The target is an SH3 domain-containing protein from Actinophytocola, possibly just one domain of it, and the binder is an antibody Fv. All structures and outcomes here are model predictions, untested by experiment.

Target: MRGGPLAGVLVLLTLVTGCEPTDGSVYVPGSYTVREAGVRLRDGGTDCNANPGTGNCPNVLDGLEPGDNLYPVCQSRGQLVGQNSWWVYVDAPGGNRGWVASWFLTCPTNRLPEVDDCTAAEFD

Starting design: VH: EVQLVESGGGLVQPGGSLRLSCSASGFDFEFYKMHWVRQVPGKGLVWISFTQDADGRTAYADSVRGRFIISRDNAKNTLYLEMNNLRGEDTAVYYCARQRSSGNDWGQGTLVTVSS VL: DIQLTQSPDSLAVSLGERATINCKSSQSLVRKNRNINLLNWYQQRPGQPPRLLIHWGIVRVSGVPDRFSGSGFGTDFTLTITSLQAEDVAIYYCQQYNKNTRTFGQGTKLEIK

A model of the two together, with the target as the first chain:
């Protein structure tokens, strides 16, 4: 998959630790994949954006499947899910933008490297 | 195993109405965006509509807006398309699809024929 | 609705050769405040449902052979198939999903010469 005209979007394996594609697929730099079934893409307005979590973000925009690609916009602390209290605001390939608990991403860290903290401007 | 089964197609006169159903199984239906897409045999795909969740967020192609109504009943795992004021150009096989980032799951389709 | 125009409408390419399919959008497909394009490429083999090949204009879906690649930005997009194989005979569609609606291009029929 080399030679695409948007080489700056196409990234072969980088120094970001441990989360490289295992099947040789191309990924958008800084994207993450969902690691398990039953994951929900959520929103819920101001309360959700201030403190993401299942209670504050009652609107389920989409169900996500293992291997689905998500493109982070920003991240924030929120409800503890598993061992991770970080939530990420993402663009999903289907066109929705919403929140996912970072616990459900492949190769999760508590705070995702190279993803900025959310500011109020991200939600205008 | 994910299954989507469309029904309710048939022959109808111009100006008539039909209601299509899509029965879903093998996944948590309420958490997925669902689509209707049609295809005239031997021709290209034409997207019709989606419904996102129980909040009723929807969108329609311009060619059907105001005539077609998408809806869902999450308790019955069923997607619907109410088609009103049907025209000859609406003749097609109608598919329901579950949206996924790795590719949609599609039903087998139901044929709608609009003819005098 | 955003219009998508594919070119050519059909093409025939020898086995092992390269096929190139273009898609032009009437409006930019760039996601607001992001550097991604809301465009998919689908393959539909005879008698089969469509199969997603590429999303965001460039990202190959897992399980799609490396000979498929997507490129482009904004309004102009290209699907490239190298080392063409017999199973690649299909109709290929670009599809946009900007602004909550969907539009397919008219399709490009690919045949083996």
């Amino acid at each position: 998959m080399r030679g695409g005209p948007l080489a700056g979007v196409l990234v072969l394996l980088t120094l970001v630790t441990g989360c490289e594609p295992t099947d040789g697929s191309v990924y958008v730099p800084g994207s993450y994949t969902v690691r398990e079934a039953g994951v929900r893409l959520r929103d819920g307005g101001t309360d959700c954006n201030a403190n993401p979590g299942t209670g504050n973000c009652p609107n389920v925009l989409d169900g996500l499947e293992p291997g689905d690609n998500l493109y982070p916009v920003c991240q924030s602390r929120g409800q503890l899910v598993g061992q991770n209290s970080w939530w990420v605001y993402v663009d999903a390939p289907g066109g929705n933008r919403g929140w996912v608990a970072s616990w459900f991403l492949t190769c999760p860290t508590n705070r995702l490297p190279e993803v900025d903290d959310c500011t109020a401007a991200e939600f205008d | 195993e994910v299954q989507l089964v469309e029904s309710g197609g048939g022959l109808v006169q111009p100006g008539g109405s039909l209601r299509l159903s899509c029965s879903a199984s093998g996944f948590d239906f309420e958490f997925y965006k669902m689509h209707w897409v049609r295809q005239v045999p031997g021709k290209g795909l034409v997207w019709i509509s989606f419904t996102q969740d129980a909040d009723g967020r929807t969108a329609y192609a311009d060619s059907v807006r105001g005539r077609f109504i998408i809806s869902r009943d999450n308790a019955k795992n069923t997607l619907y398309l109410e088609m009103n004021n049907l025209r000859g150009e609406d003749t097609a096989v109608y598919y329901c699809a579950r949206q996924r980032s790795s590719g949609n799951d599609w039903g087998q389709g139901t044929l709608v024929t609009v003819s005098s | 609705d955003i219009q998508l125009t594919q070119s050519p409408d059909s093409l025939a390419v020898s086995l092992g050769e390269r096929a190139t399919i273009n898609c032009k959008s009437s409006q930019s497909l760039v996601r607001k405040n992001r550097n991604i394009n809301l465009l998919n490429w689908y393959q539909q083999r005879p008698g089969q449902p469509p199969r997603l090949l590429i999303h965001w204009g460039i990202v190959r879906v897992s399980g799609v052979p490396d000979r498929f690649s997507g490129s482009g930005f904004g309004t102009d997009f290209t699907l490239t198939i190298t080392s063409l194989q017999a199973e690649d005979v299909a109709i290929y569609y670009c599809q946009q999903y900007n602004k909550n609606t969907r539009t397919f291009g008219q399709g490009t029929k690919l045949e083996i010469k």

Numbering runs sequentially along each chain. Binder residues carry VH or VL; the rest are the target's.

In the starting design, VH lies along the loop and strand from V60 to E65. VH F31 packs against R40 and V60, while VH Y32 hydrogen-bonds to E65. VL covers a neighboring patch, with VL W56 against V28, Y71, D91 and P93, and VL R31 and VL R34 forming salt bridges with D91. Each mutant is compared with the parent sequence, meaning the best design so far.

## Around P93 and V28

What do VH S101N, VL V59F and VL Y97S do together? They are predicted to be severely damaging. In the parent, VH S101 rests on D68 and P93, VL V59 on V28, and VL Y97 along P93 to G95. The mutant has no reliable pose, so crowding by the larger residues and loss of the tyrosine ring are only possible causes.

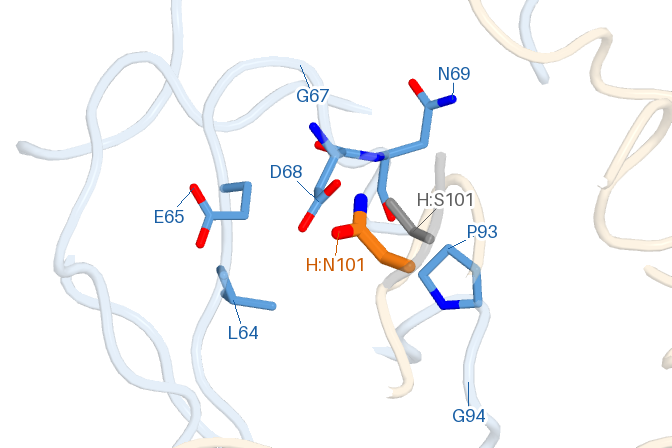
VH S101N near D68 and P93, laid onto the parent's pose, with the old side chain gray, the new one orange and target residues blue. Throughout, dashed lines are the polar contacts of just the one model drawn; the text follows the consensus of the predictions, so the two can differ.

## Beside E65 and D68

How does VH Y32L with VH S101R fare? A large drop in affinity is expected. Leucine cannot make the hydrogen bond from VH Y32 to E65, and arginine may be too bulky for the serine's place, despite the acidic neighbors. The model cannot place this mutant confidently.

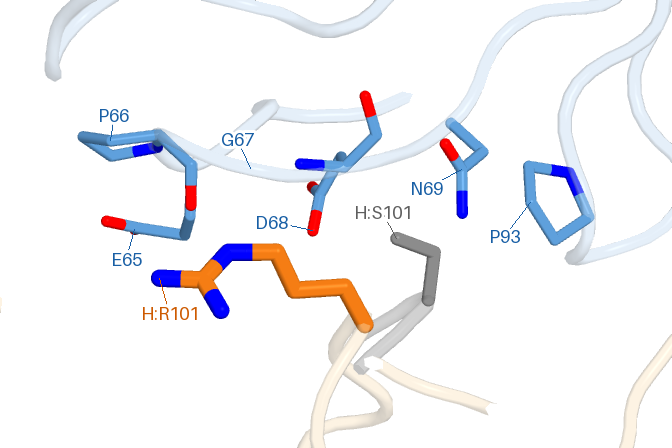
VH S101R near E65, D68 and P93, laid onto the parent's pose.

## CDR-H2 against L61

What follows from VH Q52I, VH A54P and VH R57K? The set is predicted to be damaging. Isoleucine packs on L61 as glutamine did, while the proline and lysine make little contact. The pose shifts, and the bonds from VH D28 to R40 and VH S102 to D68 disappear, suggesting that the cost lies away from the substitutions themselves.

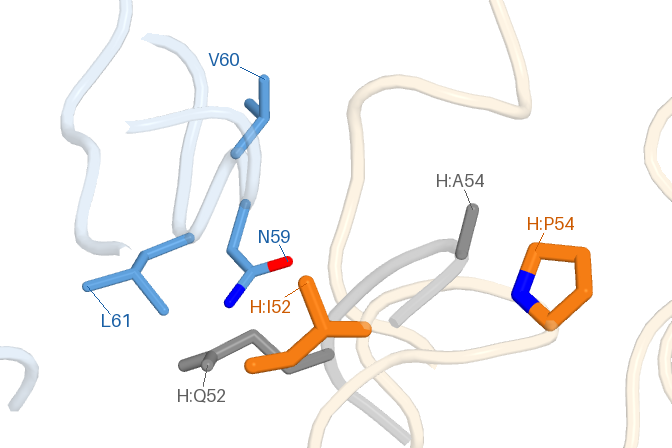
VH Q52I and VH A54P near N59, V60 and L61, with the parent laid onto the new pose.

## Across both chains

What about VH Q52V, VH S101A, VL R34T and VL R102Y? This mutant is expected to enhance affinity and becomes the parent sequence. Valine offers L61 a nonpolar partner, alanine keeps the contact with P93, and tyrosine preserves the hydrogen bond to the G94 backbone.

VL T34 gives up the arginine's salt bridge with D91 and packs on Y71, removing a positive charge near R97. Less repulsion may help, though no substitution is tested alone.

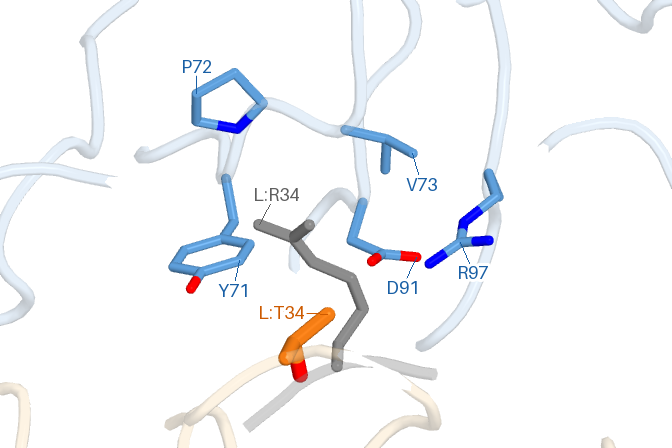
VL R34T among Y71, P72, V73, D91 and R97.

## Facing R40 and Y71

How do VH F31E and VL I36W perform? They are expected to reduce affinity sharply. The ring of VH F31 covers R40 and V60, and VL I36 fits against Y71 and D91. Glutamate sacrifices nonpolar surface and tryptophan needs more room, but no dependable pose emerges to show which matters.

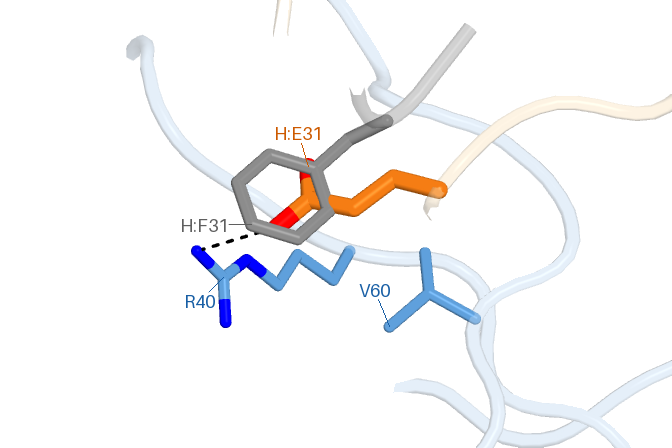
VH F31E beside R40 and V60.

## CDR-H1 and VH 57

What happens with VH F31Y, VH Y32D, VH K33R and VH R57Y? Predicted affinity falls. VH Y31 keeps only the V60 contact, and VH D32 loses the bond to E65, a fellow acid. The backbone bond from VH 33 to D62 also goes, as does the salt bridge that VH R57 makes with D43 in this parent. New contact between VL N35 and Y71 apparently does not compensate.

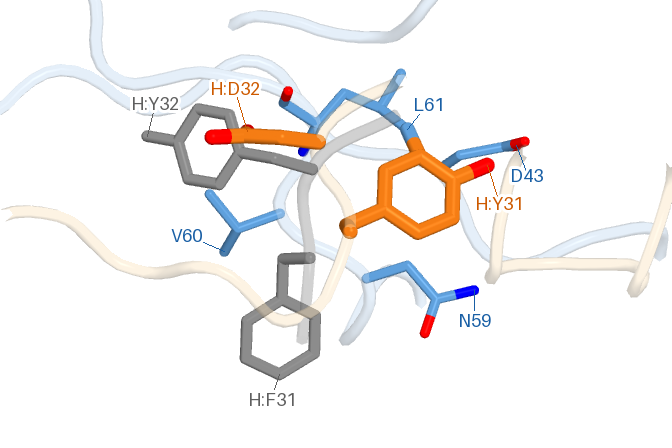
VH F31Y and VH Y32D near N59, V60 and L61, with the parent laid onto the new pose.

## Polar side chains in VH

Where do VH D28Q and VH S102N lead? The model predicts them to be strongly damaging. VH D28 only grazes R40, and glutamine finds no lasting partner. Asparagine still hydrogen-bonds to D68 but lacks the serine's backbone bond, and VL Y102 lets go of G94. These modest changes do not fully explain the size of the drop.

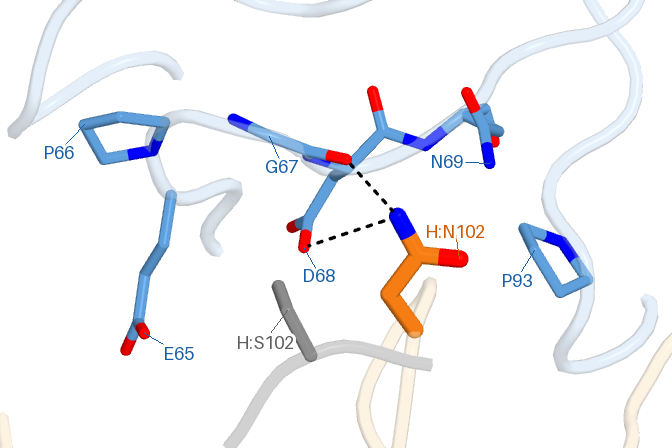
VH S102N beside E65, D68 and P93.

## CDR-H3 and other loops

What comes of VH V52Q, VH R100K, VH A101S and VL G57A? Expected affinity is much reduced. VH R100 packs on E65 and pairs with D68, whereas lysine holds neither, perhaps lacking arginine's reach and broad charged tip. VL Y102 also loses G94. VH Q52 still meets L61, VH S101 adds a hydrogen bond to D62, and VL 57 stays clear of the target.

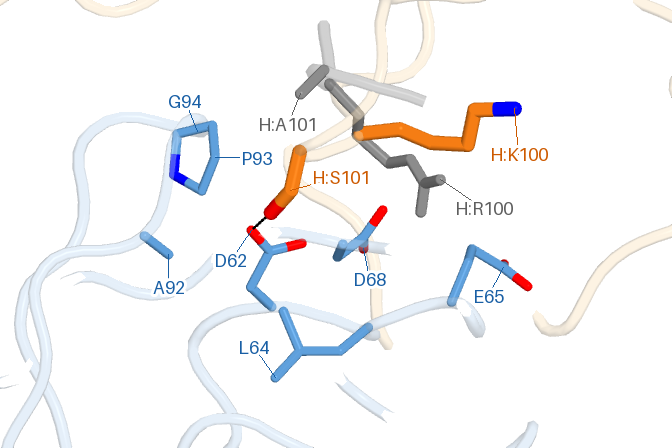
VH A101S and VH R100K near D62, E65, D68 and P93, with the parent laid onto the new pose.

## VH 54 and VL 60

How does VH A54Y pair with VL R60K? The combination is predicted to be damaging. Alanine sits against N59 and V60; tyrosine leaves V60, reaches L61 and hydrogen-bonds to D43. VL 60 is marginal either way. The added contacts bring no benefit, possibly because a small residue close to V60 fits better.

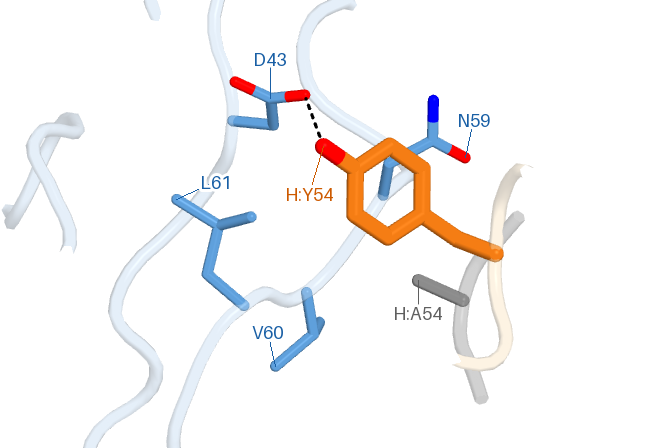
VH A54Y among D43, N59, V60 and L61.

## Near D62 and V28

What is the effect of VH D28T, VH K33F and VL I58V? Affinity is expected to fall steeply, and the pose becomes uncertain. VH K33 bonds to D62 through its backbone, and phenylalanine may suit that acidic neighborhood less than lysine does. Valine also trims the side chain touching V28, while VH D28 has little contact to lose.

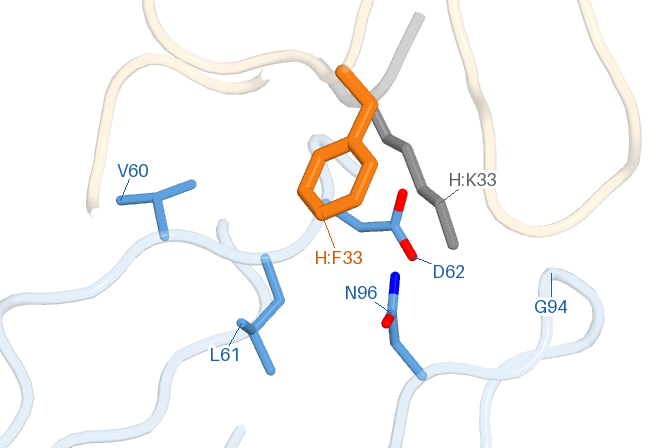
VH K33F near L61, D62, G94 and N96.

## CDR-H2 and D43

What do VH D53G, VH D55E and VH R57K bring? They are predicted to be advantageous and are carried forward. VH D53 has no stable contact, but glycine forms a backbone-to-backbone hydrogen bond with L61. VH D55 sits near the like-charged D43, whereas glutamate packs on N59. Lysine keeps the D43 salt bridge. Closer backbone pairing and less repulsion plausibly act together.

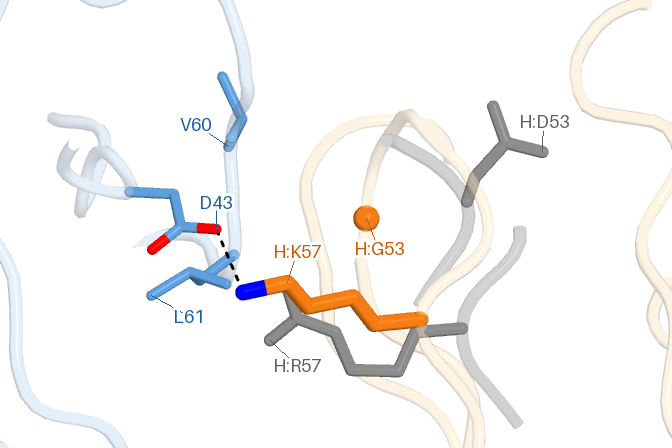
VH R57K and VH D53G near D43, V60 and L61.

## CDR-L1 and CDR-L3

How do VL R31Y, VL N35G and VL Y97N compare with the new parent? They are expected to reduce affinity. VL Y31 trades the D91 salt bridge for contacts with V73 and E122, VL N97 hydrogen-bonds to the G95 backbone, and VL 35 stays peripheral. The pose moves, breaking the bonds from VH F31, VH Y32 and VH K33 to G63, E65 and D62. That disruption probably outweighs the gains.

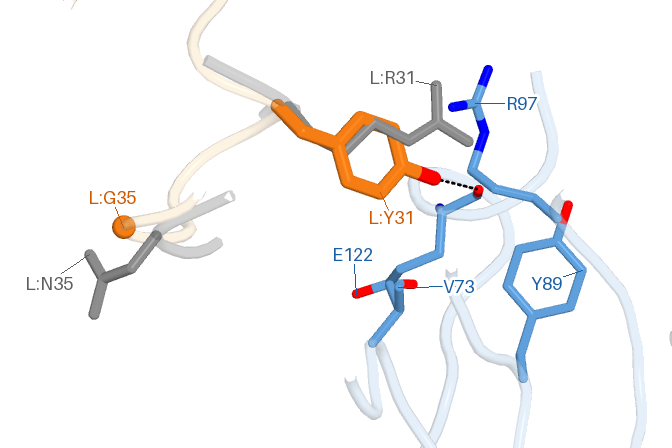
VL R31Y and VL N35G near V73, R97 and E122, with the parent laid onto the new pose.

## Lysines and tryptophans

What results from VH Y32K, VL R31K, VL T34W and VL N35W? The prediction is heavily damaging. VH K32 gains a salt bridge with D62 but abandons E65, while VL K31 keeps D91. Neither tryptophan settles on the target, so the packing of VL T34 on Y71 is lost. VH K57 also parts from D43.

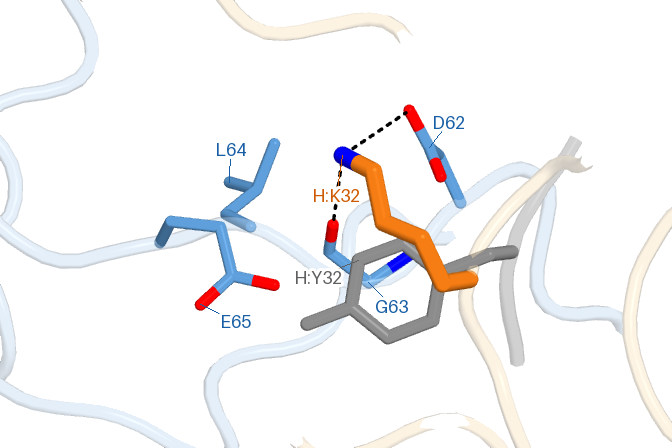
VH Y32K beside D62, G63, L64 and E65.

## Facing D91 and G94

What does VL R31Y do alongside VL Y102W? The pair is expected to reduce affinity greatly, and no trustworthy pose is found. VL 31 loses the charge that pairs with D91, and VL 102 loses the hydroxyl available to the G94 backbone. Either could be responsible.

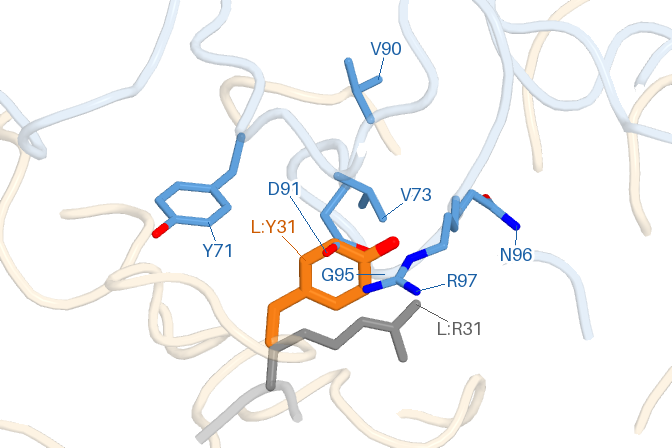
VL R31Y near D91 and R97, laid onto the parent's pose.

## Near V60 and V73

How do VH A54T and VL N33Y turn out? Predicted to be advantageous, they join the parent sequence. Threonine keeps alanine's backbone pairing with V60, adds packing and offers its hydroxyl to the V60 backbone. VL N33 has no regular partner, but tyrosine packs on V73 and E122 and hydrogen-bonds to the A121 backbone. Both extend the interface, so the credit cannot be divided.

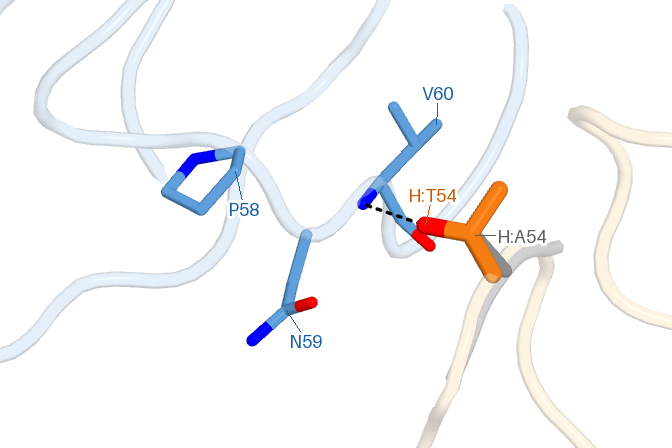
VH A54T beside P58, N59 and V60.

## VH 52, VH 54 and VL 34

What happens with VH V52Q, VH T54P and VL T34R? A large loss of affinity is expected. Proline has neither a backbone NH nor a hydroxyl, and the hydrogen bonds to V60 vanish. Glutamine still touches L61. Arginine regains the D91 salt bridge but again brings positive charge near R97, and VH K33 loses contacts with D62, G94 and N96.

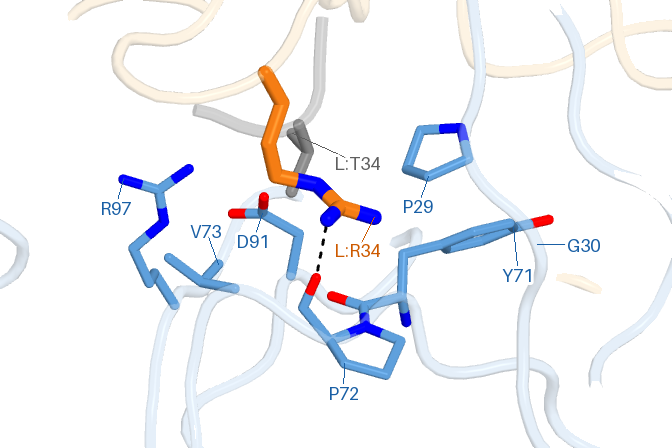
VL T34R among Y71, P72, V73, D91 and R97.

## VH 31 and CDR-L3

What about VH F31D, VL K99S, VL N100D and VL Y102K? The mutant is predicted to be damaging. Aspartate forms a salt bridge with R40 but leaves V60, and VL K102 loses the hydrogen bond to G94. VL 99 and VL 100 remain off the target. The new ion pair seems not to repay these losses.

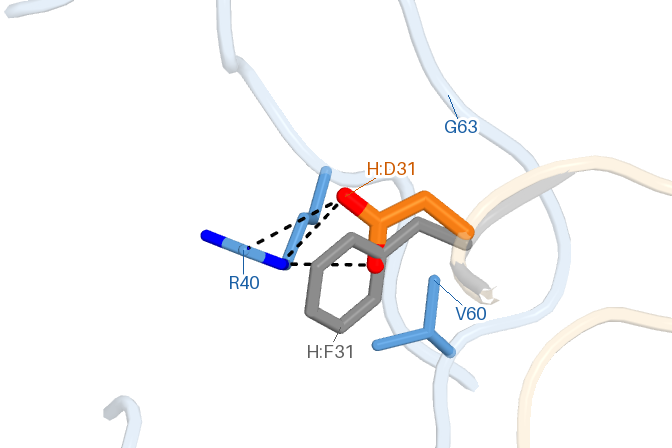
VH F31D beside R40, V60 and G63.

## What the target wants

The best design carries VH Q52V, VH D53G, VH A54T, VH D55E, VH R57K, VH S101A, VL N33Y, VL R34T and VL R102Y. Its predicted affinity is far above the start's, and its interface is modelled confidently.

Final design: VH: EVQLVESGGGLVQPGGSLRLSCSASGFDFEFYKMHWVRQVPGKGLVWISFTVGTEGKTAYADSVRGRFIISRDNAKNTLYLEMNNLRGEDTAVYYCARQRASGNDWGQGTLVTVSS VL: DIQLTQSPDSLAVSLGERATINCKSSQSLVRKYTNINLLNWYQQRPGQPPRLLIHWGIVRVSGVPDRFSGSGFGTDFTLTITSLQAEDVAIYYCQQYNKNTYTFGQGTKLEIK

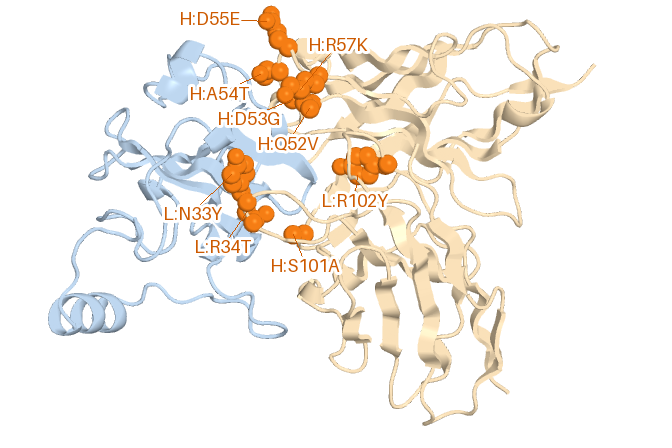
The whole final complex, with the target pale blue, the binder pale orange and side chains that differ from the start as orange spheres.

Because substitutions come in groups, preferences at single positions are inferences. Along V60 to G63, the predictions favor close backbone pairing, with glycine at VH 53, threonine at VH 54 and nonpolar packing from VH F31 and VH V52. They favor basic partners for the target's acids: VH K57 for D43, VH R100 for D68 and VL R31 for D91. VH Y32 supplies a hydrogen bond to E65, and VH K33 reaches D62 and N96.

Around Y71, V73 and P93, they favor uncharged packing from VL Y33, VL T34, VL I36, VL W56 and a small VH A101, with VL Y102 bonding to the G94 backbone.

The predictions disfavor mutants with proline at VH 54, acids at VH 31 or VH 32, larger residues at VH 101, or arginine or tryptophan at VL 34. A new salt bridge is a poor trade when it comes at the cost of existing packing and backbone bonds.